Scientist: The surface this binder covers is mostly helical, with loops and a little strand at its edges. It mixes greasy leucines with polar glutamines and threonines, and has positive charge from lysines and an arginine. It belongs to a DUF3291 domain-containing protein from Bacteria, and the binder is a 77-residue minibinder.

Target sequence: MHLAQFNIAKCKAPLDDPLMKPFVDNLERINRLAEQSDGFIWRLQDESGAATDFSIYTDPNIIVNLSVWDSVDALKQFVYTTEHLQFLQQKSQWFEKLPLANLVLWWIPENYEPPLQEAKDRLTQLQHQGDRADAFSFRHVFERPGS

Starting binder sequence: LIGAYGSADKQDEEVFQGWVDFYGEMLAKKKGRPLSEDFARRVVSAIFDLDRERVVSILKEEFSEEEARRLVREIFQ

Predicted complex (target, then binder):
């Protein structure tokens, strides 16, 4: 089984607004960092190579990210890089704080690409029920099933 | 990719603890024995400030200067 990772962020302005330019300019570099990470399997991307054209939320300022990793450790190796940290420390310039969980993890079959609707449903479950074996966060990681 | 668990807000202790657990485990593996929670927290606090010299200084409490500088290069690459 592989690990799916889904998160959302609410932009303070539309992506074509000058406020968002430093974020947009860094997307290719951050996506490349993820793709070059050991244990990276796949990420959702549109024709531009980002995931900015997907509309699964009615709020047009919500953007999504969906990726697949071979293990929790592989994802953590990417998450806890200082390059990613520097990018995240600028997050308050670009994104509103969200009141509920905004990132969810779950186990998927190998060679399976989870649909965005499944990812949204997993995040909703985490927000309502907390960490469970079928939708969790880094606060309480559930081990790969059948290990 | 904003999508990694991404709060770098030091006031979010749960997020900060995730970084502490990650680097604490990495450093303990490099040392070959457990290191204190306080040591790991001080290292991560210096990483969050992007203060390379303070990271070296703290790491030298447990590692040789050569190894501390190698670890800092690895952490900040």
């Amino acid at each position: 089984m592989h690990l799916a990772q889904f998160n959302i962020a609410k932009c303070k302005a539309p992506l074509d607004d000058p406020l968002m330019k430093p974020f947009v300019d860094n997307l290719e570099r951050i996506n490349r960092l993820a793709e070059q990470s050991d244990g990276f399997i796949w990420r959702l991307q549109d024709e531009s190579g980002a995931a900015t054209d997907f509309s699964i939320y009615t709020d047009p300022n919500i953007i999504v990210n969906l990726s697949v990793w071979d293990s929790v450790d592989a994802l953590k190796q990417f998450v806890y890089t200082t390059e990613h940290l520097q990018f995240l420390q600028q997050k308050s310039q670009w994104f509103e704080k969200l009141p509920l969980a905004n990132l969810v993890l779950w186990w998927i079959p190998e060679n399976y690409e989870p649909p965005l609707q499944e990812a949204k449903d997993r995040l909703t479950q985490l927000q309502h029920q907390g960490d469970r074996a079928d939708a969790f966060s880094f606060r309480h990681v559930f081990e790969r099933p059948g290990s | 990719l904003i999508g990694a668990y991404g709060s770098a807000d030091k006031q979010d202790e749960e997020v900060f603890q995730g970084w502490v657990d990650f680097y604490g485990e990495m450093l303990a593996k490099k040392k070959g024995r457990p290191l204190s929670e306080d040591f790991a927290r001080r290292v991560v606090s210096a990483i969050f400030d992007l203060d390379r010299e303070r990271v070296v200084s703290i790491l030298k409490e447990e590692f040789s200067e050569e190894e501390a500088r190698r670890l800092v290069r690895e952490i900040f690459q």

Colleague: Everything I say about structure or outcome is a model's prediction; none of it was measured at the bench. In the starting model, the binder's first helix supplies much of the contact, helped by helix 2, the loop after it and the C-terminal end. This design is the first incumbent.

Scientist: Start with F48L + F76G. Binder Phe48, in helix 2, packs on target Leu85 and bonds through its backbone to Gln89. Binder Phe76, in helix 4, packs on target Thr82. How would binding shift?

Colleague: It would probably weaken, so the incumbent stays. Leu48 keeps both contacts, while Gly76 all but loses Thr82. Binder Leu50 gains packing on target Leu85 and Gln89. Glycine has no side chain to pack with, which may be the cost, though the pair can't be separated.

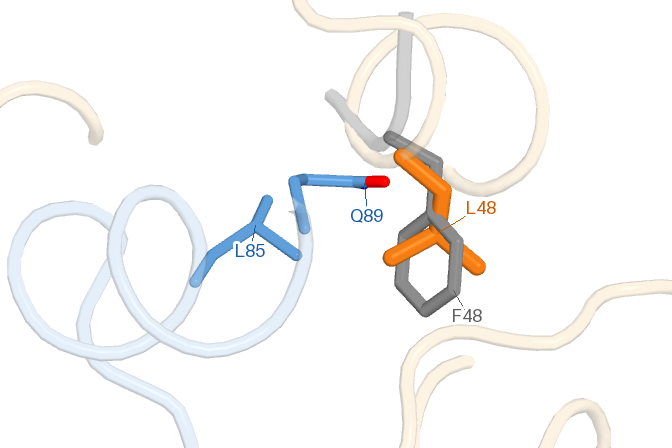
Close-up of F48L with target residues Leu85 and Gln89 in blue, the old side chain in gray and the new one in orange. Dashes in these pictures mark polar contacts in a single prediction; the text goes by what most predictions agree on, which may be fewer bonds.

Scientist: Now A8V + F22H, both in helix 1. Ala8 packs on target Leu88 and Gln89, and Phe22 on target Lys76, Gln77 and Tyr80. Is this variant predicted to improve on the incumbent?

Colleague: No, it is a large step backward, and the incumbent stays. The model finds no reliable placement for the variant, so there are no new contacts to read. Histidine is smaller and more polar than phenylalanine, which may suit this packing poorly, but Val8 could share the blame.

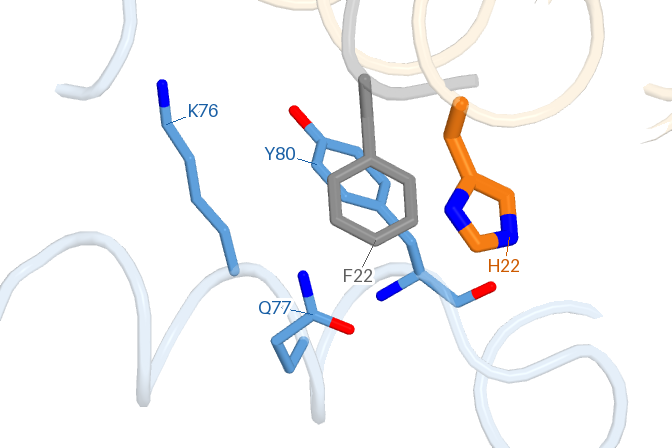
Close-up of F22H with target residues Lys76, Gln77 and Tyr80.

Scientist: F22I + Y23R stays in that helix. Phe22 has the packing just described, and the side chain of binder Tyr23 hydrogen-bonds to the backbone of target Tyr80. Would this compromise the hold on the target?

Colleague: Yes, badly, by the prediction; the incumbent stays. Again no dependable pose emerges. Isoleucine is greasy but has no aromatic ring, so the ring at 22 may matter. Arg23 changes at the same time, so that remains a guess.

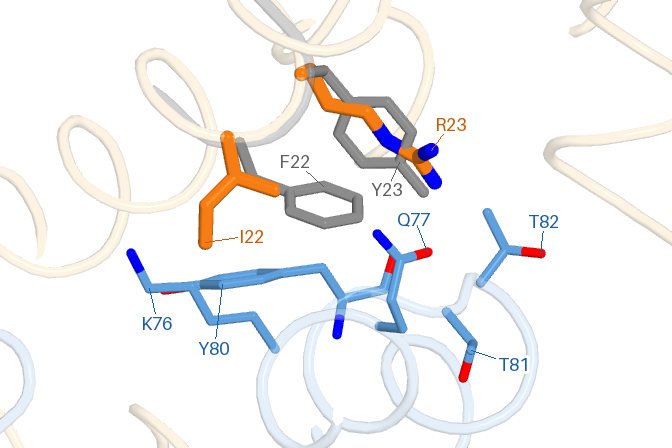
Close-up of F22I + Y23R, the variant laid onto the earlier design's pose, with target residues Lys76, Gln77, Tyr80, Thr81 and Thr82.

Scientist: I75T is a single change in helix 4. Binder Ile75 makes a backbone hydrogen bond to target Thr82. Does the variant bind less well than the incumbent?

Colleague: Yes, less well, according to the model, and the incumbent stays. Thr75 keeps that backbone bond, but binder Leu1 loses its own to target Asn31. Threonine is more polar than isoleucine, which may be less welcome here, though the contacts show no direct loss at 75.

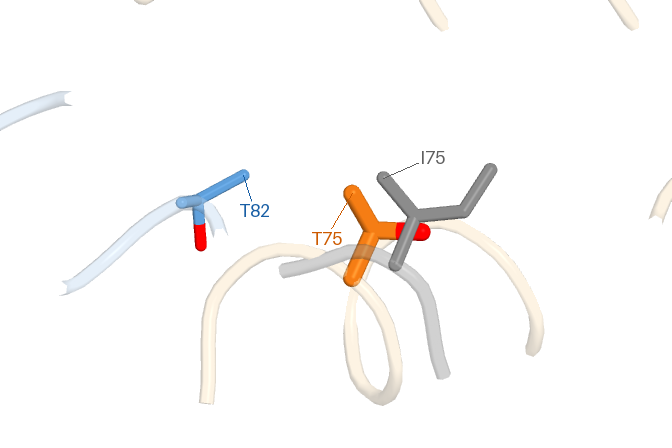
Close-up of I75T with target residue Thr82.

Scientist: Next, Y5V + G18F. Binder Tyr5, in the N-terminal loop, packs on target Phe138. Binder Gly18, in helix 1, makes only slight contact with target Tyr80. What is the expected outcome?

Colleague: Probably much diminished binding, so the incumbent stays. The variant has no trustworthy pose. Phenylalanine puts a bulky side chain where there was none, and may crowd the interface at 18, but the loss of Tyr5 can't be ruled out as the cause.

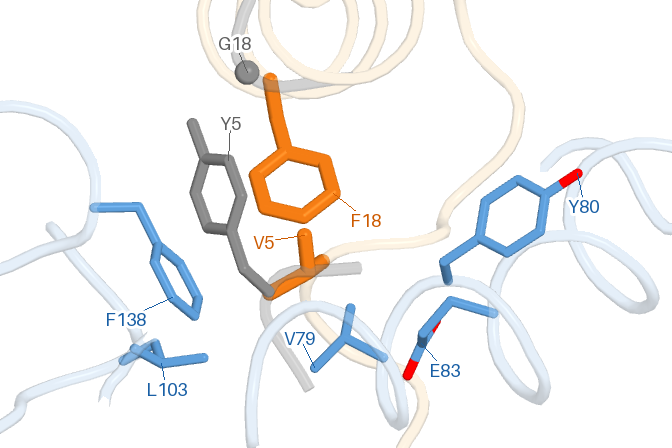
Close-up of Y5V + G18F with target residues Val79, Tyr80, Glu83, Leu103 and Phe138.

Scientist: A4Y + G18Y also adds bulk. Binder Ala4, in the loop, lightly touches target Asn7 and Leu103, and Gly18 is as before. How would binding shift?

Colleague: It would probably weaken a great deal; the incumbent stays. The model can't place this one with confidence either. Two small residues become large together, so crowding is a fair inference, but not at which position.

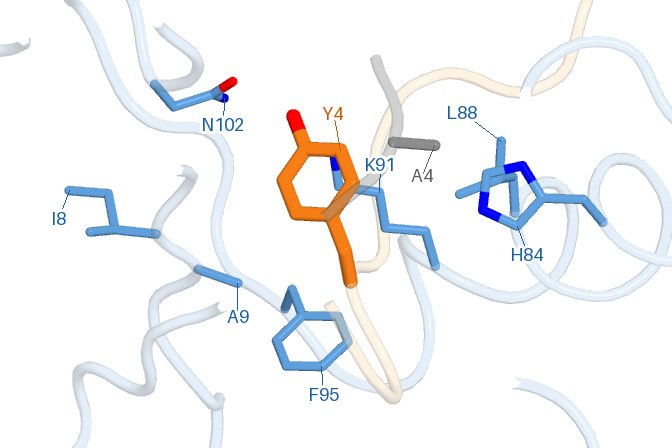
Close-up of A4Y, the variant laid onto the earlier design's pose, with target residues Ile8, Ala9, His84, Leu88, Lys91, Phe95 and Asn102.

Scientist: W19F is a single change. Binder Trp19, in helix 1, packs on target Tyr80, Thr81 and Leu85. Is the variant predicted to be an improvement?

Colleague: Yes, an improvement, and W19F is carried forward in the new incumbent. Phe19 keeps Tyr80 and Leu85 but gives up Thr81, while binder Ile2 gains a backbone hydrogen bond to target Asn7. A smaller aromatic ring may simply fit better; the contacts alone don't settle it.

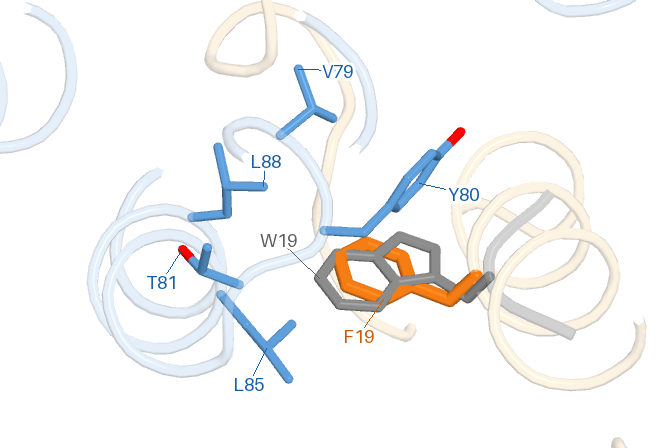
Close-up of W19F with target residues Val79, Tyr80, Thr81, Leu85 and Leu88.

Scientist: On that background, D9N + F76H. Binder Asp9, in helix 1, has no steady contact with the target, and Phe76 packs on target Thr82. Would the change compromise the hold?

Colleague: Yes, likely; the incumbent stays. Asn9 comes only lightly near target Lys97, and His76 still packs on Thr82. Ile2 loses its backbone bond to Asn7. Histidine is more polar than phenylalanine, which may not suit position 76, but Asn9 could contribute too.

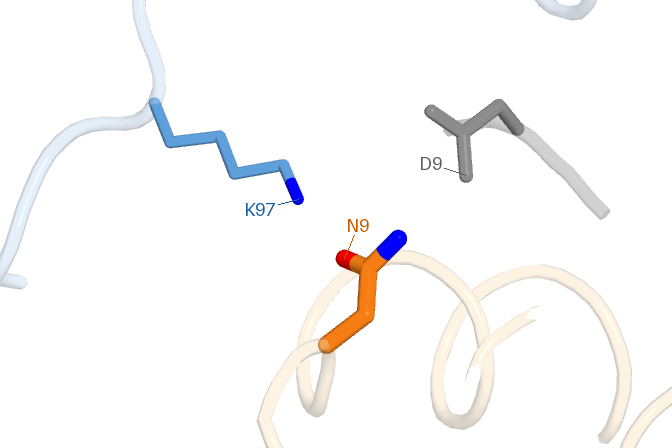
Close-up of D9N, the old binder laid onto the new pose, with target residue Lys97.

Scientist: V15I + F22Y, both in helix 1. Binder Val15 has no steady target contact, and Phe22 packs on target Lys76, Gln77 and Tyr80. Does this variant bind less well than the incumbent?

Colleague: No, it is predicted to bind better, and both changes are carried forward. The pose shifts. Tyr22 keeps all three partners, and Ile15 lightly touches target Leu88 and Lys91. Leu1 gains a backbone bond to Asn7 as Ile2 loses its own and packs on Val79 instead. Binder Tyr5 loses packing on Leu88 and a backbone bond to Lys91. Tyrosine keeps the aromatic ring, which probably preserves the packing, but the gain belongs to the pair.

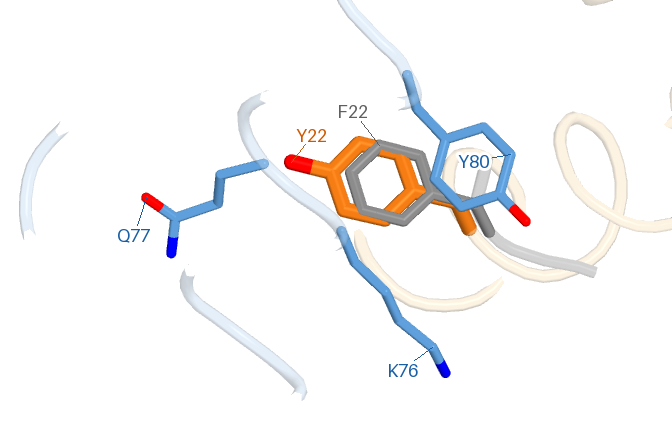
Close-up of F22Y with target residues Lys76, Gln77 and Tyr80.

Scientist: Q11N + F19V, again in helix 1. Binder Gln11 lightly touches target Asn102. Phe19 now packs on target Tyr80, Leu85 and Leu88. What is the expected outcome?

Colleague: Probably much diminished binding; the incumbent stays. Val19 keeps Tyr80 and Leu85 but loses Leu88, and Asn11 has no steady contact. Elsewhere, Leu1 loses packing on target His84 and Ile75 its backbone bond to Thr82, though Tyr5 gains packing on Leu88 and Phe48 on Gln89. Valine is smaller and not aromatic, so it probably fills less of this site, with Asn11 a possible contributor.

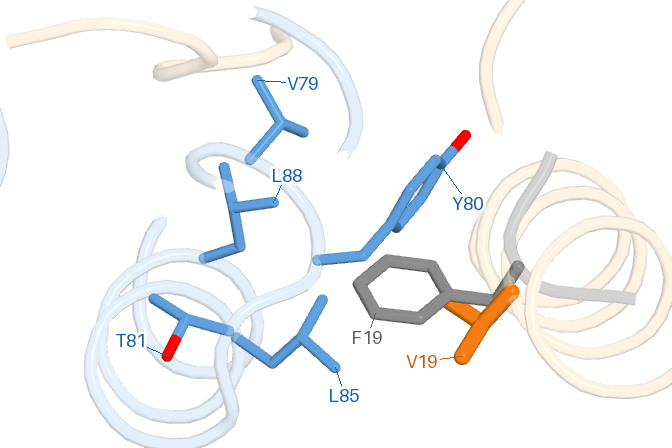
Close-up of F19V with target residues Val79, Tyr80, Thr81, Leu85 and Leu88.

Scientist: Q11E + L50Y. Gln11 makes that same light contact with Asn102, and binder Leu50, in the loop after helix 2, packs on target Gln86. How would binding shift?

Colleague: It would probably strengthen, and both changes are carried forward. Glu11 forms a salt bridge with target Lys91. The Tyr50 side chain hydrogen-bonds to the backbone of target Thr82 and Gln86, and packs on Thr82 and Leu85. Opposite charges at 11 and a polar ring at 50 both plausibly help; their shares are unknown.

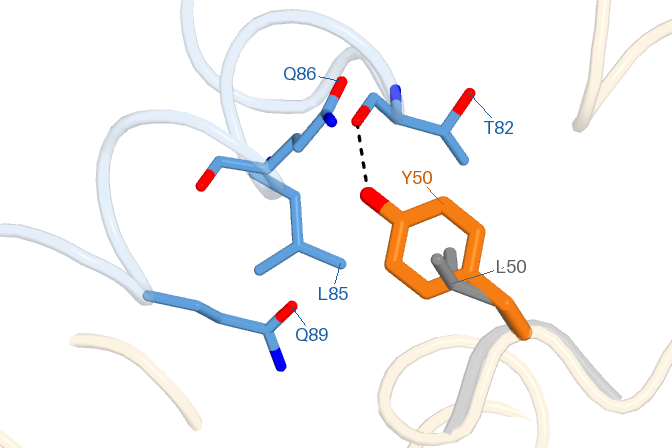
Close-up of L50Y with target residues Thr82, Leu85, Gln86 and Gln89.

Scientist: G3Y + G18W. Binder Gly3, in the loop, lightly touches target Asn7 and Leu88, and Gly18 barely reaches Tyr80. Is this an improvement on the incumbent?

Colleague: No, the prediction is a large step backward, and the incumbent stays. No credible pose comes out. Both glycines gain big aromatic side chains, so crowding is again the likely reading, without telling us which one matters more.

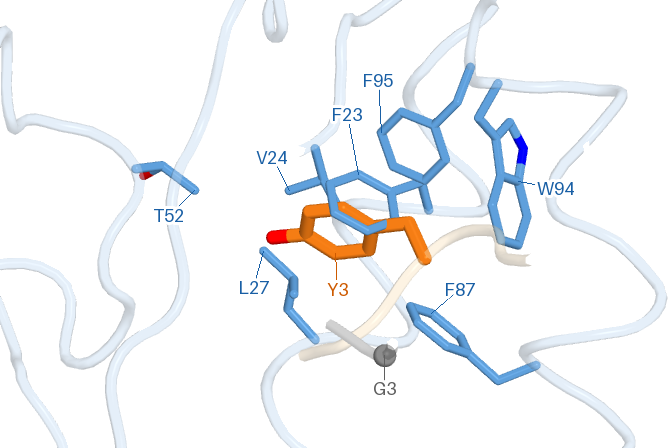
Close-up of G3Y, the variant laid onto the earlier design's pose, with target residues Phe23, Val24, Leu27, Thr52, Phe87, Trp94 and Phe95.

Scientist: Y22S + Q77R. Binder Tyr22 packs on target Lys76, Gln77 and Tyr80. The binder's own Gln77, at its C-terminus, lightly touches target Glu83. Would this compromise the hold?

Colleague: Yes, severely, by the prediction; the incumbent stays. The pose is unreliable, so no new contacts can be read. Serine is small and has no ring, which probably costs packing at 22, but the change at 77 isn't isolated.

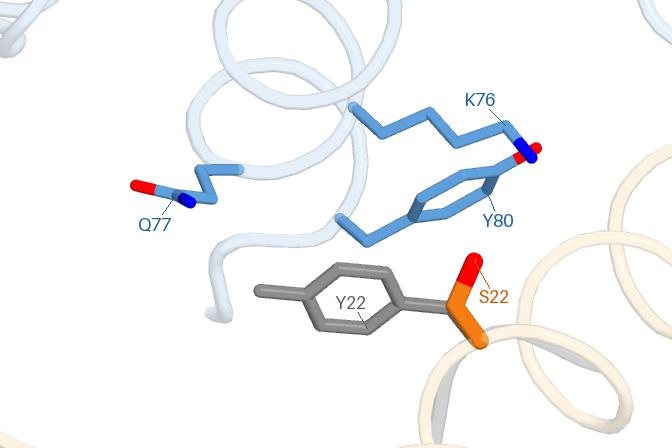
Close-up of Y22S, the variant laid onto the earlier design's pose, with target residues Lys76, Gln77 and Tyr80.

Scientist: Y50H, on its own. The binder Tyr50 side chain hydrogen-bonds to the backbone of target Thr82 and Gln86, and packs on Thr82 and Leu85. Does the variant bind less well?

Colleague: No, about equally well in the model, so Tyr50 stays in the incumbent. His50 packs on target Gln86 and hydrogen-bonds to Gln89 instead. Both side chains are polar aromatics, which may be why one set of contacts can stand in for the other.

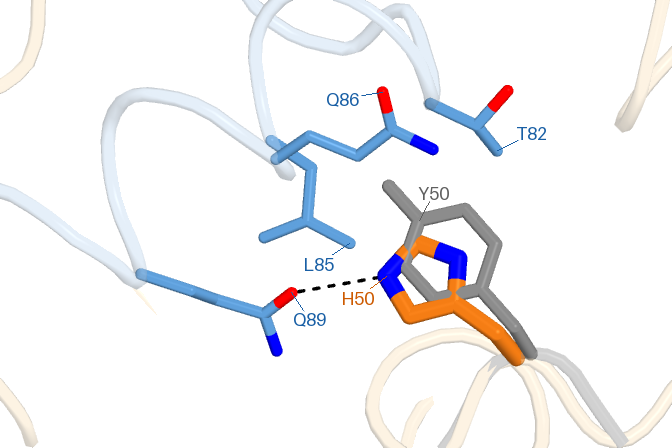
Close-up of Y50H with target residues Thr82, Leu85, Gln86 and Gln89.

Scientist: Y5P + F48M. Binder Tyr5 now only lightly touches target Asn102 and Leu103. Phe48 packs on target Leu85, with its backbone bonded to Gln89. What is the expected outcome?

Colleague: Probably diminished binding; the incumbent stays. Pro5 and Met48 keep the same listed contacts, so these don't explain the drop. Both changes remove an aromatic ring, which may matter, but that is only an inference.

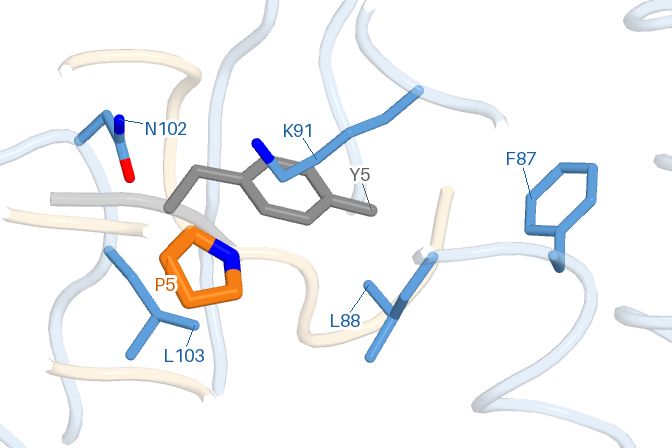
Close-up of Y5P with target residues Phe87, Leu88, Lys91, Asn102 and Leu103.

Scientist: F19W + Y50L puts the starting residues back at both positions. Phe19 packs on target Tyr80, Leu85 and Leu88, and Tyr50 has the contacts already described. How would binding shift?

Colleague: It would probably weaken, so the incumbent stays. Trp19 regains Thr81 but loses Leu88. Leu50 packs only on Gln86, and Tyr22 loses its packing on target Gln77. Leucine's side chain can't hydrogen-bond, a likely part of the loss, alongside whatever Trp19 costs.

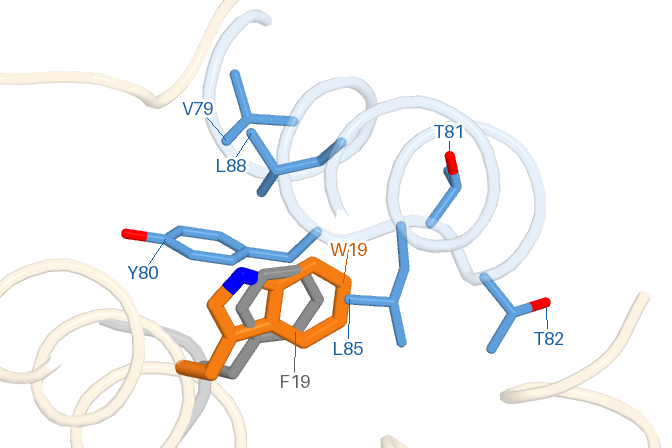
Close-up of F19W with target residues Val79, Tyr80, Thr81, Thr82, Leu85 and Leu88.

Scientist: E14P, a single change in helix 1. Binder Glu14 forms a salt bridge with target Arg139. Is it predicted to improve on the incumbent?

Colleague: No, it is a large step backward; the incumbent stays. Pro14 has no steady contact, and the Glu11 salt bridge to Lys91 goes too. Ala8 loses packing on Lys97 and a backbone bond with Leu98, moving onto Leu88, while Tyr5 gains packing on Leu103. Proline carries no charge and tends to disrupt helices, which probably explains the breadth of the damage.

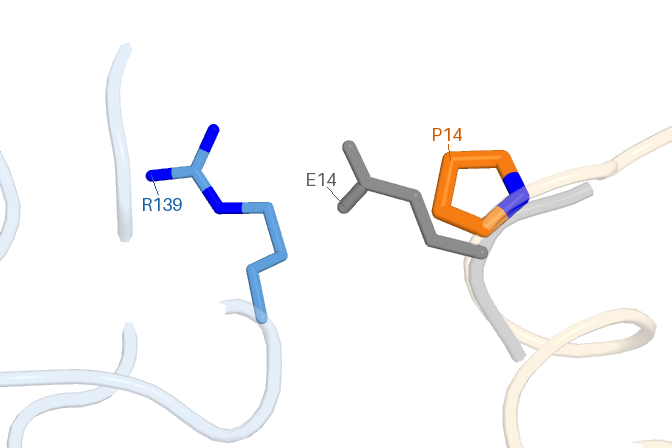
Close-up of E14P with target residue Arg139.

Scientist: Which design does that leave on top?

Colleague: The one carrying W19F, V15I, F22Y, Q11E and L50Y. It is predicted to bind far better than the starting design, with a confident modelled interface.

Final binder sequence: LIGAYGSADKEDEEIFQGFVDYYGEMLAKKKGRPLSEDFARRVVSAIFDYDRERVVSILKEEFSEEEARRLVREIFQ

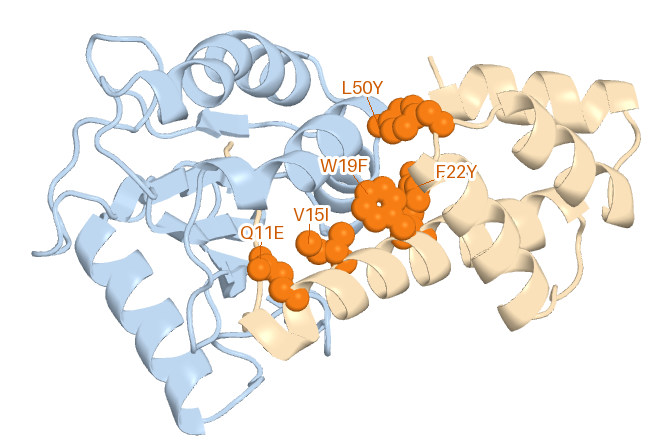
The whole final complex, with the target in pale blue, the binder in pale orange, and side chains that differ from the start as orange spheres.

Scientist: What does this target want from a binder?

Colleague: The predictions favor aromatic side chains along helix 1. Position 19 does best with phenylalanine against Tyr80, Leu85 and Leu88: tryptophan there is weaker, and valine fares badly alongside a second change. Position 22 wants phenylalanine or tyrosine against Lys76, Gln77 and Tyr80; histidine, isoleucine and serine all sit in failed variants, though never alone. Position 50 favors a polar aromatic, tyrosine or histidine, near Thr82 and Gln86.

Acidic side chains suit the positive patches: Glu14 faces Arg139, and Glu11 faces Lys91. Keep proline out of position 14.

At the other end, keep isoleucine at 75. Phenylalanine at 48 and 76 also looks worth keeping, though each was replaced only in company. Avoid bulk at Gly18: phenylalanine, tyrosine and tryptophan all appear in variants that collapse, always with a partner change that may share the blame.